A Minibinder for the Beta Subunit of an Aromatic-Ring-Hydroxylating Dioxygenase

The starting design is a 63-residue minibinder that lays two helices against its target, the beta subunit of an aromatic-ring-hydroxylating dioxygenase from Betaproteobacteria. All structures and binding effects described here are computed, not measured.

Target sequence: MNEIEEARILGRVDRLQSAYVDCIDNDRLESWQEFFTEECLYRILPRESYLNGWPAGLMHCEGRGMLRDRILSLRRANIYEPHWYRHLVSSMRLKGEEQGGWRLHTNFAIVRTMRTGEQSLFVAGFYDDVVVEQAGKLLFRERTVVLDSNRVDTLLVIPV

Starting binder sequence: SKKFRKFLERMFDIIEKYRKDKRVQRLFLEYINKGFANVREGDSEDFDRLVDEFEEKVKRLRQ

Here is the predicted structure of the unmutated complex.
Amino acid sequence: MNEIEEARILGRVDRLQSAYVDCIDNDRLESWQEFFTEECLYRILPRESYLNGWPAGLMHCEGRGMLRDRILSLRRANIYEPHWYRHLVSSMRLKGEEQGGWRLHTNFAIVRTMRTGEQSLFVAGFYDDVVVEQAGKLLFRERTVVLDSNRVDTLLVIPV
Amino acid sequence: SKKFRKFLERMFDIIEKYRKDKRVQRLFLEYINKGFANVREGDSEDFDRLVDEFEEKVKRLRQ
């Protein structure tokens, strides 16, 4: 793959990634599943599990149905401590072609803002993604969220 | 899976009773997350245990 072709792929995936974080950061969570293929994998793993291939993680969703279930669960919780995320994404790297798509790694950090105005670094890590094209549109077939922190007391609410 | 769907349905039925209790709502999210973390490896007995633990802790919180 030449540099021009790689840059074109990175540019297309960057638009997908930008739309994804814009959707989540603006509480359009019911549309979250639309960024994925119907038979997708979304999971959240601590770095140690990812590096060692261990199954232990914080979240595992198979298919758009489970992504919808996650959002339904969140909406049913009636959260009394509203907050929002600001995703900061960077350093997207094309790792190679994979079964009709591309594997990419992208770094992220999420700033969480509470209703009180308090801001904090919530989590940081990287995405390990498989992106495919369907009907001219890029979608995540796989998104593995790799968290650099292994602290188990982090309560996941809004999708990462 | 069918067993995970049943887990969610049981959890949703329980939380409906406690919509105004901030502590129960937080505990609900913790247990929902445990369910999503164990989708691949959990069996019906594991999911039933999660619901039972959630209910037990709700009772303790509300004493």

The binder's first helix follows a target helix, with F4 on the target's M66, R5 and L8 at D69, and F12 against L72, S73 and R76. In the second helix, L29 rests on the target's A77 and I79, and N33 hydrogen-bonds to R70 and the backbone of L156. The binder's F36 sits between the target helix and a strand, making a backbone hydrogen bond with the target's H60. Each round tests a replacement against the baseline, the best design so far.

Round 1 makes R40P, in the loop after the second helix. It brings a predicted gain and enters the baseline. Proline rests on the target's H60 as arginine did. The binder's V39 now also meets H60 and its L29 reaches V157, although its R19 loses hydrogen bonds. Proline restricts the backbone and may steady this end of the helix.

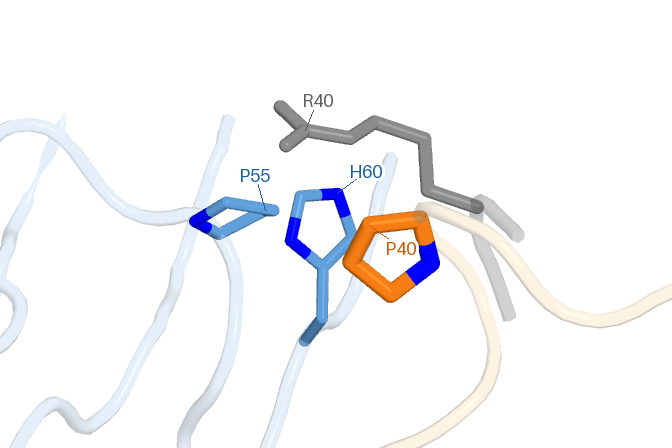
R40P beside the target's P55 and H60, with the old side chain in gray, the new one in orange and target residues in blue. In every panel, a dashed line is a polar contact in that particular model; the text goes by what most predictions agree on, which may be fewer bonds.

Round 2 tries A37E in the second helix, with a large predicted loss. Alanine fits against the target's L58, whereas glutamate only grazes G57 and L58, and the binder's N33 loses its bond to the L156 backbone. A long, charged side chain seems poorly suited to this close, nonpolar contact, and alanine stays.

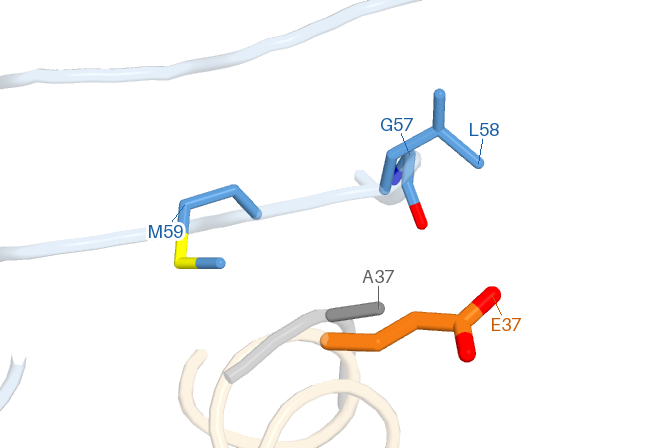
A37E with the target's G57, L58 and M59.

In round 3, E30Q in the second helix gives a predicted gain and is kept. Both side chains merely brush the target's L155. Elsewhere, the binder's Q25 trades packing on N78 for a hydrogen bond to the A77 backbone, and its F28 meets S73. Removing a charge beside a leucine may help, but the local contacts do not explain the gain.

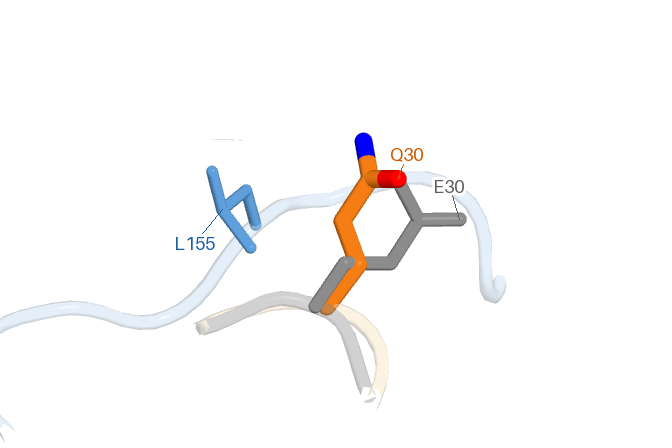
E30Q beside the target's L155.

Round 4 makes E16D in the first helix, and predicted binding is essentially unchanged. Glutamate has no lasting contact with the target, while aspartate forms a salt bridge with its R76. Exposed ion pairs compete with water, which may be why this one adds so little. The baseline keeps E16.

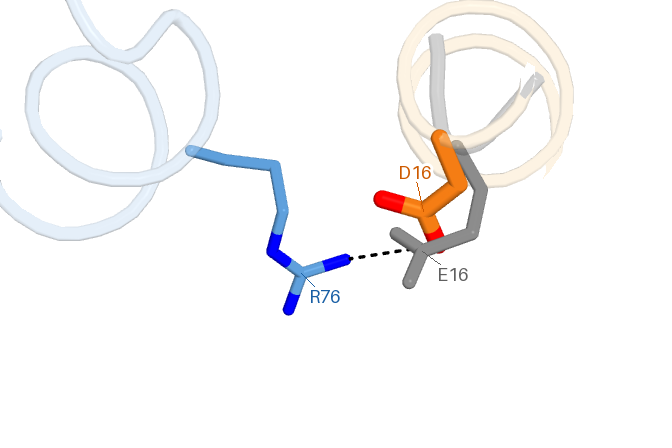
E16D beside the target's R76.

Round 5 tests L29A in the second helix, and the result is a predicted loss. In the baseline, leucine touches a hydrophobic cluster of the target's L74, I79, L155 and V157. Alanine scarcely reaches I79, and the bond from the binder's N33 to L156 disappears. The methyl group probably leaves the cluster underfilled, so leucine stays.

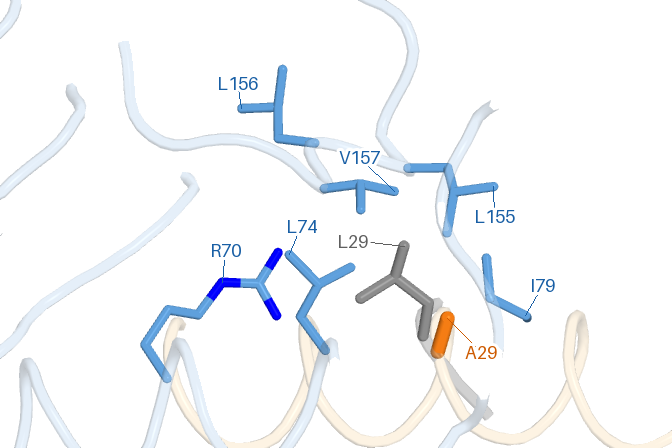
L29A among the target's L74, I79, L155, L156 and V157.

Round 6 tries L29Y, also a predicted loss and also discarded. Tyrosine still meets the target's L74, L155 and V157 and adds hydrogen bonds to the backbones of L74 and A77, but it gives up I79. With both a smaller and a larger residue faring worse, the cluster appears to favor leucine's size and shape, even over added hydrogen bonds.

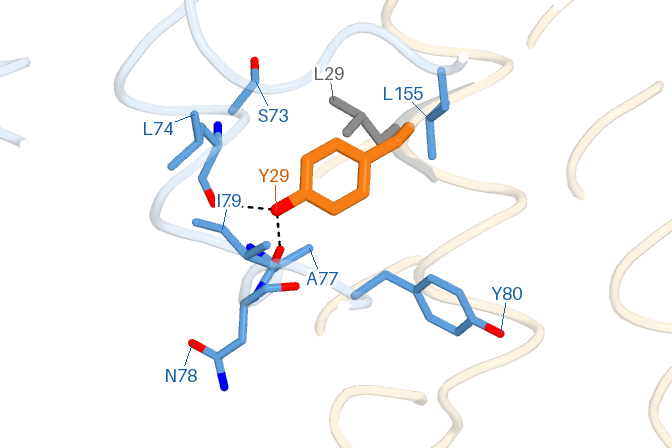
L29Y among the target's L74, A77, I79 and L155.

In round 7, the loop replacement P40V produces a large predicted loss. Valine touches the target's M66 as well as H60, but the binder shifts, taking its F4 off M66 and its L8 off D69. New contacts with the target's I79 evidently do not compensate. Proline, which outperforms both arginine and valine, may act through the shape of the loop, and it is retained.

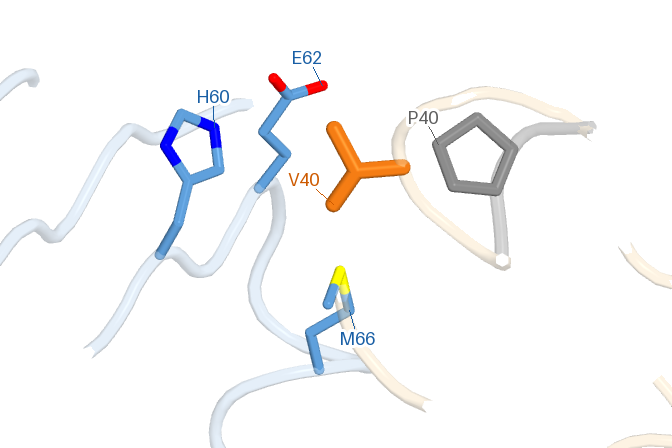
P40V near the target's H60, E62 and M66, with the old binder laid onto the new pose.

Round 8 puts F4R into the first helix. The predicted loss is large, and the baseline stands. Arginine still lies against the target's M66, but the binder's V39 loses that methionine, its E41 loses P55 and its F28 loses S73. Aromatic rings pair well with methionine, and a flexible, charged side chain is probably a poor substitute.

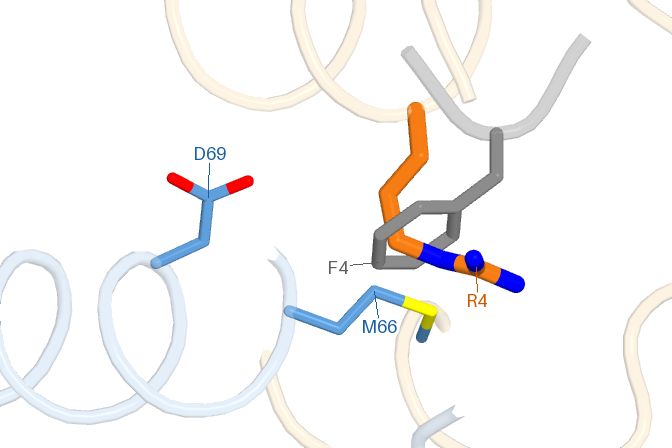
F4R with the target's M66 and D69.

Round 9 makes K20D, in the loop between the first two helices, for a predicted gain that is carried forward. Lysine has no stable target contact in the baseline, and aspartate only skims the target's N78. The neighboring binder residue R19, however, now packs against N78 and hydrogen-bonds to the R75 backbone, while Q25 exchanges its bond to A77 for contact with I79. The benefit may be indirect, through a better-placed loop.

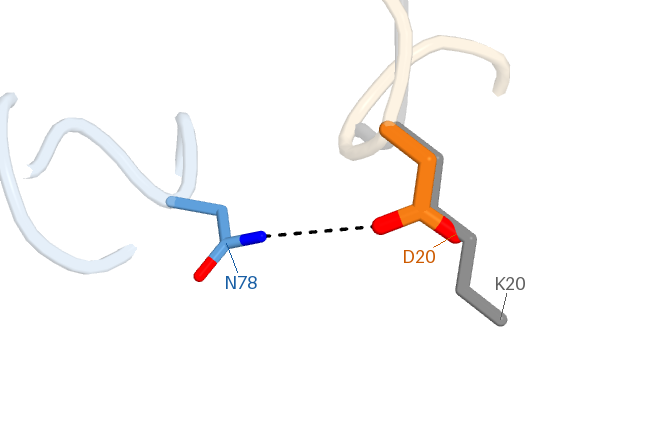
K20D beside the target's N78.

Round 10 tests F36Q in the second helix and yields a predicted loss. The phenyl ring contacts the target's M59, C61, M66, D69 and R70. Glutamine preserves the backbone bond with H60 and adds a hydrogen bond to R70, but packs only against M59. The polar contact apparently cannot repay the lost packing, and F36 remains.

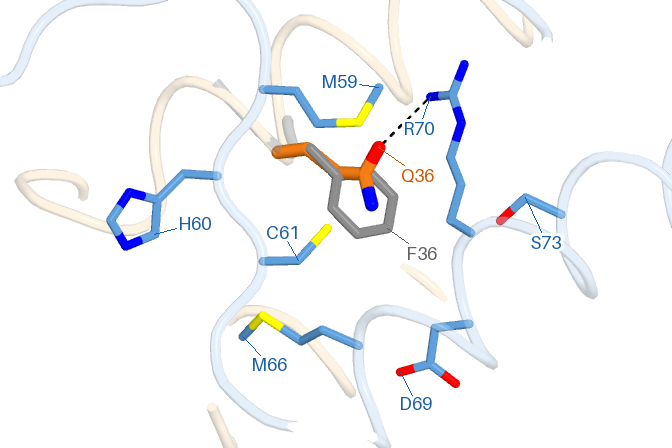
F36Q among the target's M59, H60, C61, M66, D69 and R70.

In round 11, F28W in the second helix leads to a predicted loss and is set aside. Tryptophan keeps the contacts with the target's S73 and A77 and adds R76. Meanwhile the binder's I15 comes off A77, and its R19 loses hydrogen bonds to the backbones of R75 and R76. The larger ring seems to gain contact at its neighbors' expense.

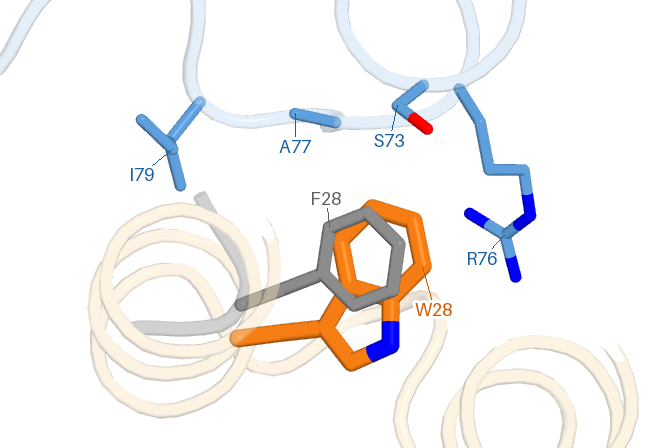
F28W with the target's S73, R76, A77 and I79.

Round 12 makes I15V in the first helix, and a predicted loss follows. Isoleucine reaches the target's A77, while valine, one carbon smaller, holds no lasting contact. The binder's R19 also loses its bond to R75, and its L29 leaves V157. The extra reach of isoleucine, which is kept, probably helps seat this end of the interface.

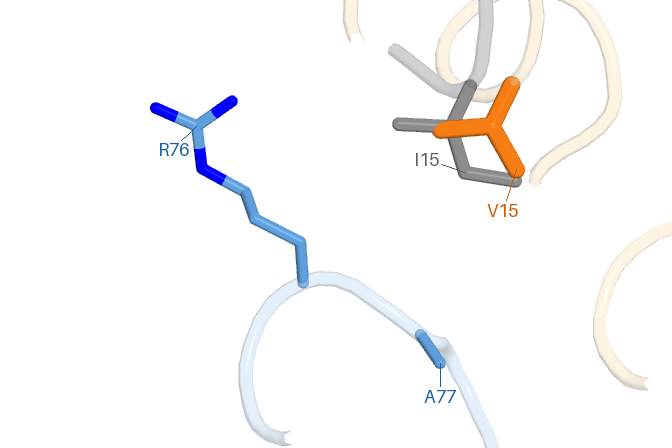
I15V beside the target's R76 and A77.

Round 13 tries F12N in the first helix, at a large predicted loss. Phenylalanine spans the target's L72, S73 and R76, but asparagine retains only R76, and the binder's R19 lets go of R75 and N78. A small polar group likely cannot cover this stretch of helix, so the ring stays.

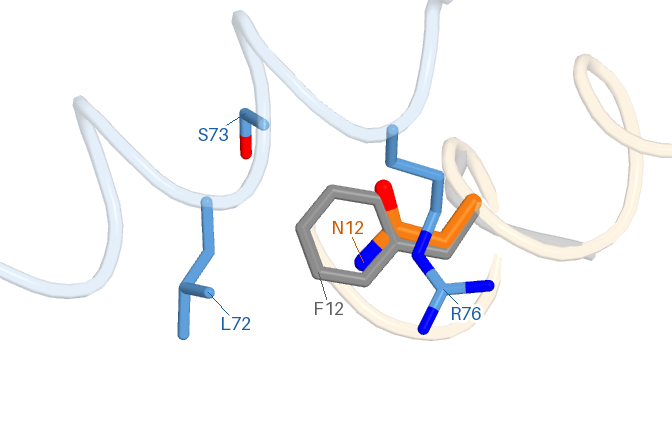
F12N with the target's L72, S73 and R76.

In round 14, A37F in the second helix causes a large predicted loss and is dropped. The ring lies on the target's P55, A56 and G57 instead of L58, and the binder's F36 loses its backbone bond with H60. Since glutamate also fares badly here, size is the likely problem: alanine lets the helix approach the target strand closely.

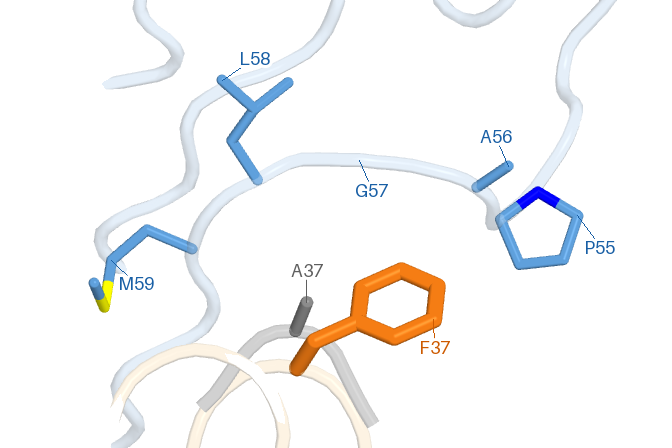
A37F with the target's P55, A56, G57, L58 and M59.

Round 15 tests F12Y, with no appreciable change in predicted binding. Tyrosine keeps the target's S73 and R76 while giving up L72. Set beside the asparagine result, this suggests that the broad ring matters more than the L72 contact itself. The baseline retains F12.

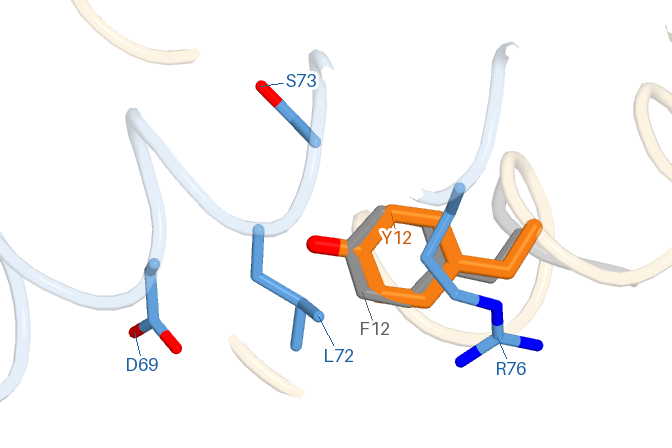
F12Y with the target's D69, L72, S73 and R76.

Round 16 makes F36Y, and the prediction stays about level. Tyrosine preserves the backbone bond with the target's H60 and the ring's packing, except on D69, and adds hydrogen bonds to the backbones of M66 and R70. The ring again appears to do the work, with no net benefit from the hydroxyl, and F36 stays.

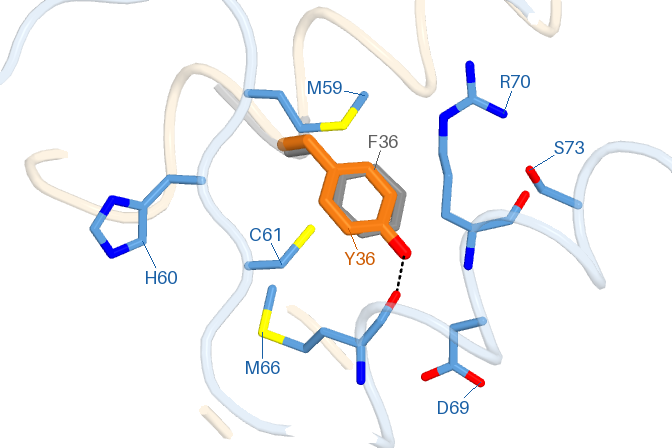
F36Y among the target's M59, H60, C61, M66, D69 and R70.

The best design overall carries K20D, E30Q and R40P. Together they give a large predicted gain over the start, with a confidently modelled interface.

Final binder sequence: SKKFRKFLERMFDIIEKYRDDKRVQRLFLQYINKGFANVPEGDSEDFDRLVDEFEEKVKRLRQ

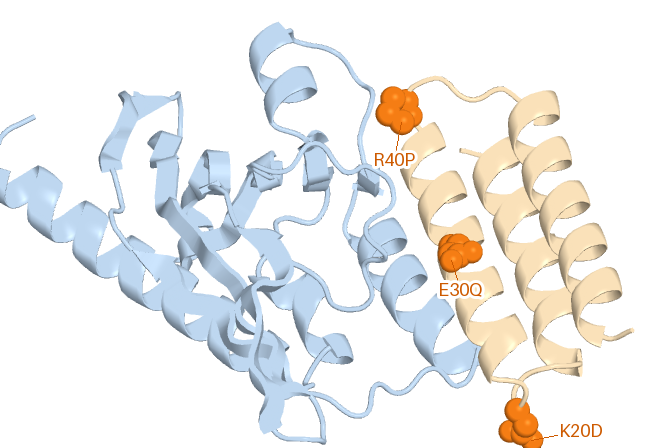
The final complex, with the target in pale blue, the binder in pale orange and the side chains changed by K20D, E30Q and R40P as orange spheres.

Against this target, the predictions favor a closely fitted, largely nonpolar binder face. It has phenylalanine at position 4 for the target's M66, phenylalanine or tyrosine at 12 along the target helix and at 36 between helix and strand, isoleucine at 15 to reach A77, and leucine at 29 for the cluster of I79, L155 and V157. Around that face, the binder's R19, Q25, N33 and F36 hydrogen-bond to the target's backbone. At the edges, where the predicted gains arise, the preferences are aspartate at 20, glutamine at 30 and proline at 40.

The predictions disfavor bulk in place of alanine at binder position 37, tryptophan at 28, valine at 40, shorter side chains at 15 and 29, and nonaromatic polar residues in place of the rings at 4, 12 and 36. They also give little reward for an added hydrogen bond or salt bridge alone, especially where it costs existing packing.